# Antibody Fv variants against a Streptomyces glutaredoxin-like protein

Target, a glutaredoxin-like protein from Streptomyces: MQGTLTMYSTTWCGYCRRLKSQLDREGISYVEINIEEDPQSAAFVEKANNGNQTVPTVLVVPPNGGENIVMTNPSLAQVKQALAI

Starting Fv: VH: QVQLQQSGAELSKPGASVKMSCKASGYTFTSNAIHWIKQRPGQGLEWIGYISLKTGGTEYNQNFKDKATLTADKSSSTAYMELSSLTSEDSAVYYCARFTETDSYWGQGTTLTVSS VL: DIQLTQSPSSLAVSAGDNVTMSCKSSQSDDADDPDLISLAWYQQKPGQSPKLLIYWLSRRHSGVPDRFTGSGSGTDFTLTISRVQVEDLAIYYCHQSLHLMTFGGGTKLEIK

Antibody residues are labelled heavy or light and numbered sequentially along each chain; all others belong to the target. The starting light chain faces a helical stretch bearing G14, Y15, R17, R18 and S21. The heavy chain faces helical E36, E37 and A42 and the loop residue Q53. Both chains touch W12, in another loop.

All structures and binding effects here are computed predictions, not experimental observations. Each round modifies the reference, the best design up to that point.

## Round 1

Following heavy T100N and light D29L/S97R, the Fv is predicted to bind less tightly than the starting design, which remains the reference. Leucine at light 29, in CDR-L1, replaces a salt bridge to R18 with a backbone hydrogen bond. Light R97 keeps its backbone bond to G14, and heavy 100 stays peripheral. The lost charge pair is a plausible cause, though no change is tested alone.

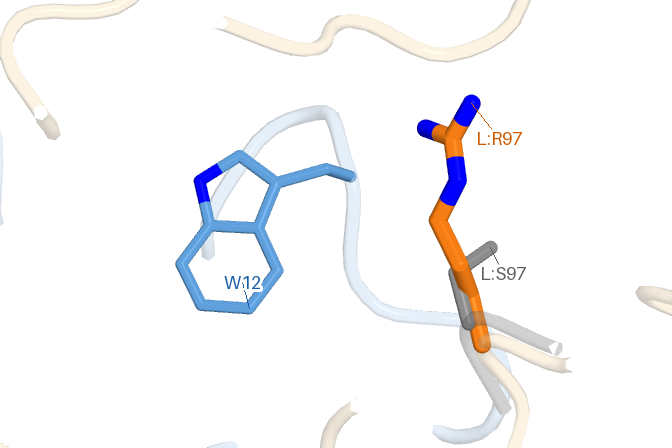
Light S97R near target W12, with the old side chain gray, the new one orange and target residues blue. Dashes in these pictures mark polar contacts in a single prediction; a bond that most other predictions lack is treated as absent in the text.

## Round 2

Benchmarked against the reference, heavy S31A with light L36Y/S97G ranks far lower for predicted binding and is dropped. In the reference, heavy S31 hydrogen-bonds to E36, light L36 rests against R17 and S21, and light S97 bonds to G14 through its backbone. The variant has no reliable modelled pose, so a lost hydroxyl, a bulky ring and a looser backbone are all only possible explanations.

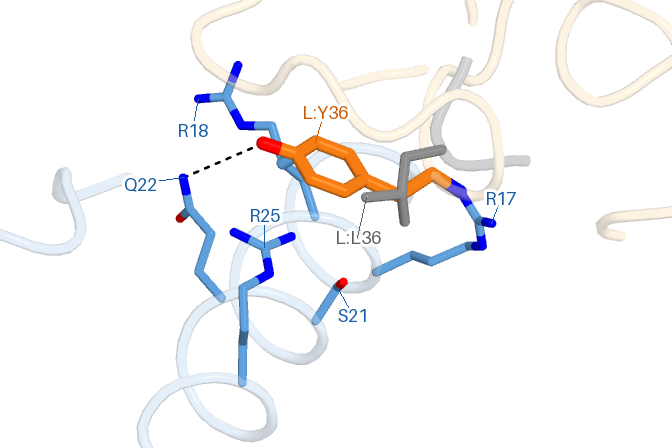
Light L36Y with target R17, R18, S21, Q22 and R25.

## Round 3

Owing to light D35Y, the modelled complex weakens, and the reference stands. This CDR-L1 position keeps its backbone hydrogen bond to R17, while light Q27 loses its bond to Y15. Removing a negative charge beside an arginine-rich helix may be unfavorable even without a direct salt bridge.

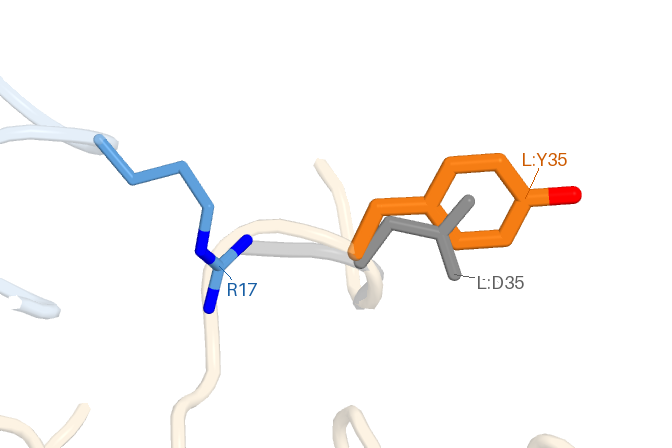
Light D35Y beside target R17.

## Round 4

With heavy S52P/G57F/F99Y, the Fv is expected to bind more tightly and becomes the reference. In CDR-H2, heavy G57 only grazes the target, whereas phenylalanine lies against A42 and A43 and makes a backbone hydrogen bond to Q53. Heavy P52 trades a hydrogen bond for packing against E36, and heavy Y99 in CDR-H3 meets W12. The added packing may outweigh the hydrogen bonds lost to E36 and E37, but individual contributions are unresolved.

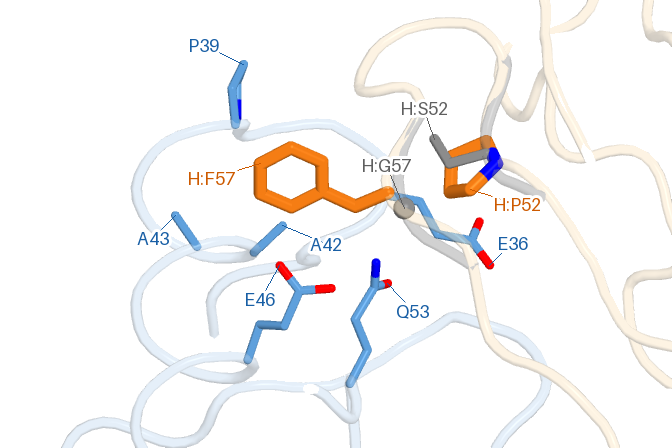
Heavy S52P/G57F with target E36, P39, A42, A43, E46 and Q53.

## Round 5

Compared with the reference, heavy H35T/T55Q/F57Y ranks lower for predicted binding and is not kept. Heavy H35 in CDR-H1 packs against W12, a contact the shorter threonine does not sustain. Heavy Q55 gains a hydrogen bond to the I35 backbone but gives up packing on E37 and D38, while heavy Y57 extends its packing to P39, E46 and Q53. Lost packing at heavy 35 or 55 could account for the decline.

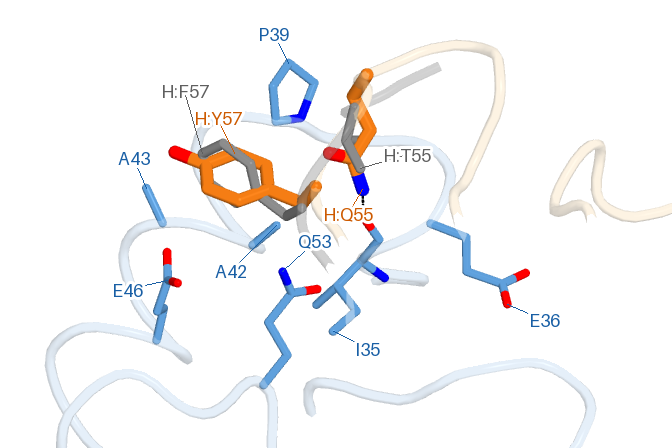
Heavy T55Q/F57Y with target I35, E36, P39, A42, A43, E46 and Q53.

## Round 6

With heavy T58V, the complex is predicted to hold about as well as before, and the reference is unchanged. Valine resembles threonine in shape but lacks its hydroxyl. The position's backbone hydrogen bond to Q53 fades to a marginal contact, suggesting that neither bond nor hydroxyl contributes much here.

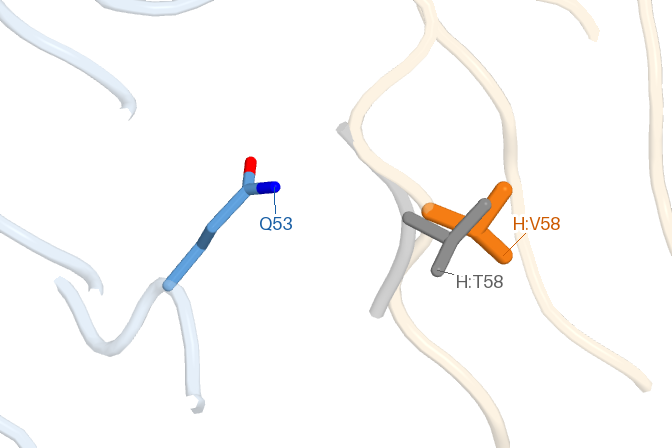
Heavy T58V near target Q53.

## Round 7

Following heavy F57L and light L36F/L98I, the Fv is predicted to bind far less tightly and is discarded. The changes remove the ring over A42 and A43, enlarge the side chain against R17, R18 and S21, and add β-branching where CDR-L3 meets G14 and Y15. No dependable pose emerges, so contacts cannot identify the cause.

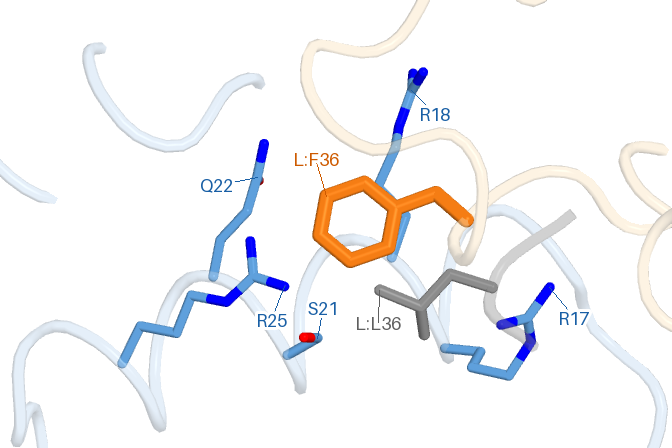
Light L36F with target R17, R18, S21, Q22 and R25.

## Round 8

Against the reference, heavy F57Y alone ranks higher for predicted binding and is carried forward. Tyrosine keeps the packing on A42 and A43 and adds packing on E46 and Q53, although the backbone bond to Q53 and the heavy Y99 contact with W12 recede. A hydroxyl-bearing ring plausibly suits this mix of small nonpolar and polar residues. The decline in round 5 therefore probably stems from the accompanying changes.

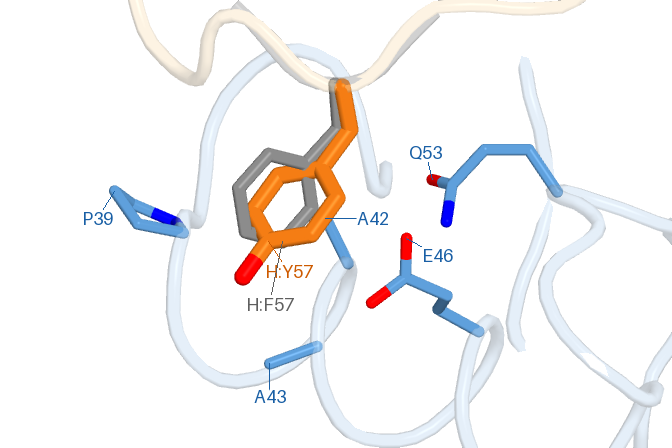
Heavy F57Y with target P39, A42, A43, E46 and Q53.

## Round 9

Owing to heavy Y99F and light Q27E/L100S, the computed complex weakens, so the reference stays. All three positions make only glancing contact before and after, around T11, W12 and Y15. Elsewhere, heavy E59 sits near the like-charged E46 and light L36 loses packing on R18. The effect may be indirect, as the changed residues' own contacts do not explain it.

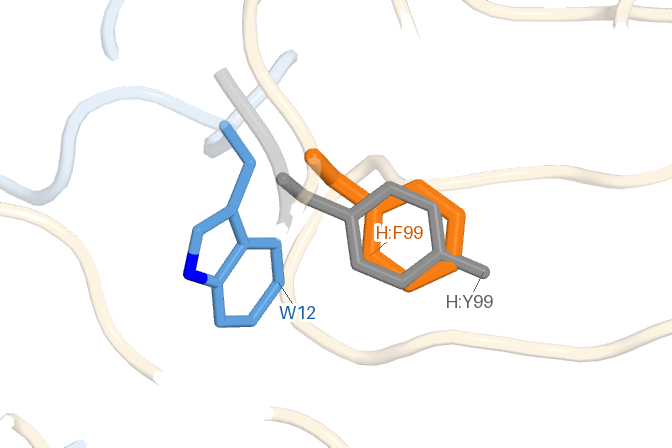
Heavy Y99F near target W12.

## Round 10

After light M101F, the Fv is expected to bind less tightly, and the change is not adopted. Both side chains pack against W12 from CDR-L3, but with phenylalanine, heavy H35 loses its W12 contact and heavy Y50 its packing on E36. The rigid ring may disturb its neighbors in this background.

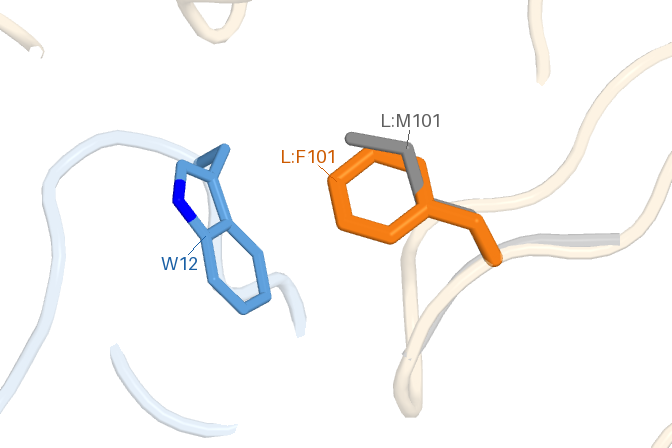
Light M101F beside target W12.

## Round 11

Benchmarked against the reference, heavy Y57G with light L36D/L98H ranks far lower for predicted binding and is set aside. Light D36 forms salt bridges with R17 and R25 and a hydrogen bond to S21, and light H98 bonds to R18 but loses packing on G14. Glycine at heavy 57 gives up the ring's packing on A42, A43, E46 and Q53. New polar contacts apparently fail to compensate for lost packing, perhaps because burying charges carries a desolvation cost.

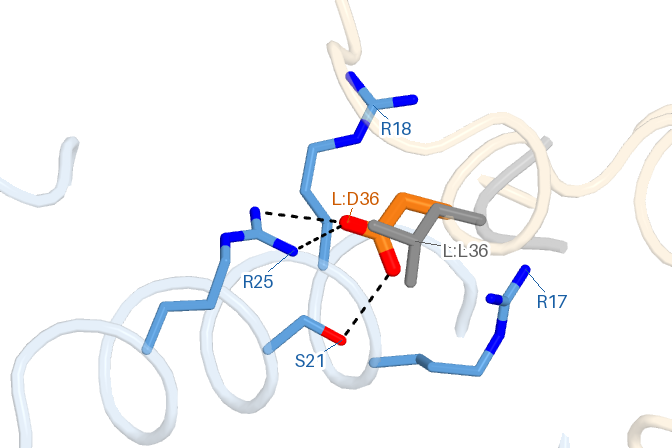
Light L36D with target R17, R18, S21 and R25.

## Round 12

With light H99M, the modelled complex is about as stable as before, and the reference is retained. Methionine packs against Y15 as histidine does, suggesting that this CDR-L3 contact does not require a ring.

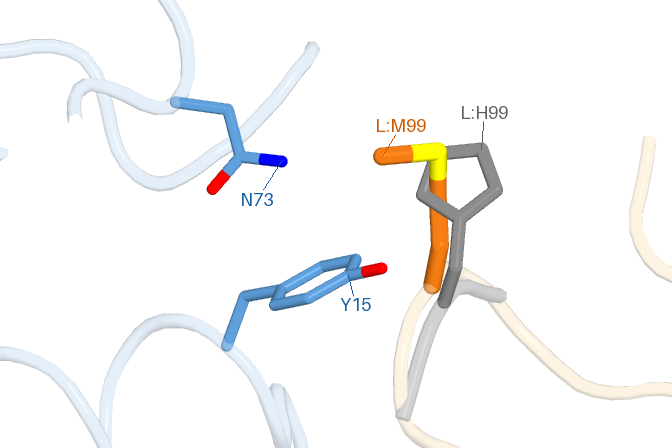
Light H99M with target Y15 and N73.

## Round 13

Following heavy P52N/T58D and light M101F, the Fv is predicted to bind far more tightly and becomes the reference. Unlike proline, heavy N52 can donate a hydrogen bond, and it makes one to E36. Heavy Y50 also bonds to E36, and heavy T55 to its backbone. Heavy D58 turns a faint contact with Q53 into a backbone hydrogen bond, while light F101 packs against W12.

The network around E36 is a plausible source of the gain, though no change is isolated in this background. Since light M101F alone lowers predicted binding in round 10, it may depend on its partners or simply be tolerated.

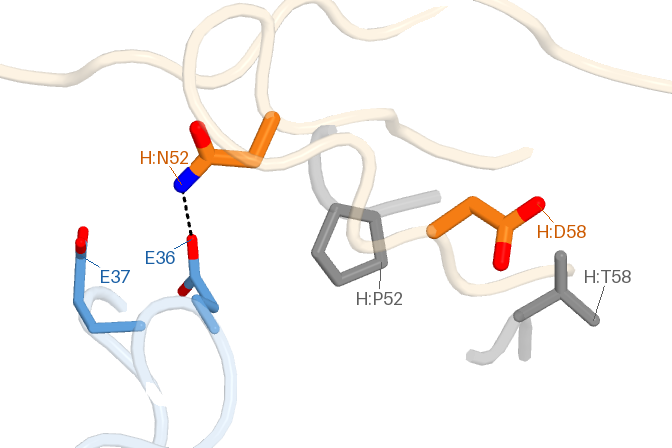
Heavy P52N/T58D with target E36 and E37.

## Round 14

Relative to the reference, light Q27N/D29N/D30L ranks far lower for predicted binding and is dropped. Light N29 hydrogen-bonds to Y15 and, through its backbone, to R18, but cannot keep the salt bridge. Light L30 retains a backbone bond to R18, and light 27 loses its faint Y15 contact. Backbone bonds from light D35 to R17 and light L36 to R18 also disappear. As in rounds 1 and 3, CDR-L1 appears to need its negative charge.

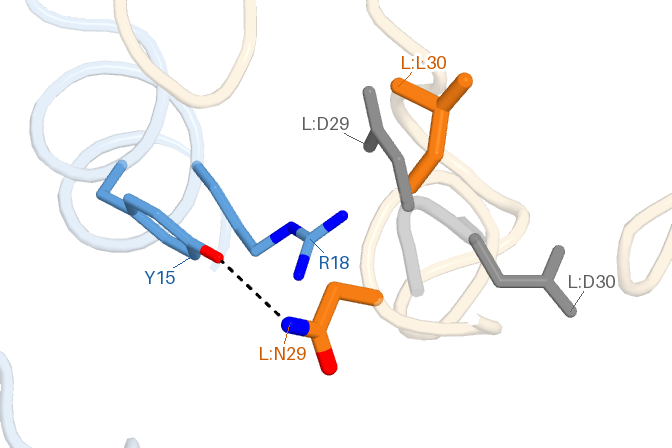
Light D29N/D30L with target Y15 and R18.

## Round 15

Owing to heavy D58T/E101D and light F101M, the predicted complex weakens greatly, and the reference stands. Heavy E101 in CDR-H3 packs against W12 and forms a salt bridge with R17; the shorter aspartate keeps neither. Heavy T58 loses the bond to Q53, while light M101 still touches W12. Heavy Y50 and heavy N52 also lose their bonds to E36, although CDR-H1 gains some. Either shortened reach or the disrupted network could contribute.

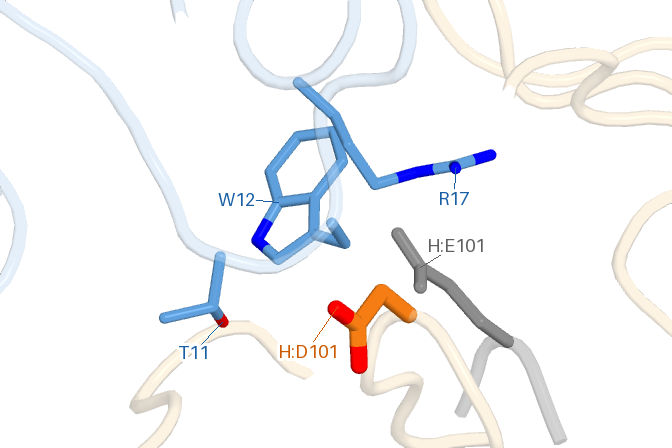
Heavy E101D with target T11, W12 and R17.

## Final design

The best design is that of round 13, with heavy S52N/G57Y/T58D/F99Y and light M101F relative to the start. It ranks far above the starting Fv for predicted binding, and its interface is modelled with confidence.

Final Fv: VH: QVQLQQSGAELSKPGASVKMSCKASGYTFTSNAIHWIKQRPGQGLEWIGYINLKTGYDEYNQNFKDKATLTADKSSSTAYMELSSLTSEDSAVYYCARYTETDSYWGQGTTLTVSS VL: DIQLTQSPSSLAVSAGDNVTMSCKSSQSDDADDPDLISLAWYQQKPGQSPKLLIYWLSRRHSGVPDRFTGSGSGTDFTLTISRVQVEDLAIYYCHQSLHLFTFGGGTKLEIK

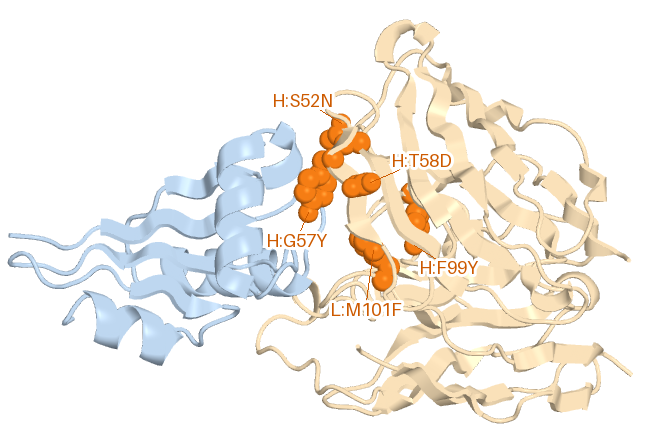
The final complex, target pale blue and binder pale orange, with side chains that differ from the start as orange spheres.

## What the predictions favor

At R17 and R18, the predictions favor acidic partners: light D29 and heavy E101 for salt bridges, with aspartates at light 30 and 35 nearby. Leucine appears suited to light 36, against R17 and S21, and to light 98, against G14 and Y15, although their replacements are tested only in combination.

Around E36, the favored arrangement is hydrogen bonding from heavy Y50, heavy N52 and heavy T55, with heavy D58 bonding to Q53 through its backbone. Tyrosine at heavy 57 is the only gain shown by a single change; in the final model it packs against T10, I35, E36 and Q53.

W12 is enclosed largely by rings, including heavy H35, heavy Y99, light H95 and light F101, though adding the last alone is unfavorable. Light 99 accepts histidine or methionine against Y15.

The predictions argue against removing acidic residues from CDR-L1 and, less certainly, against shortening heavy 35, 57 or 101 or placing an aromatic or acidic side chain at light 36.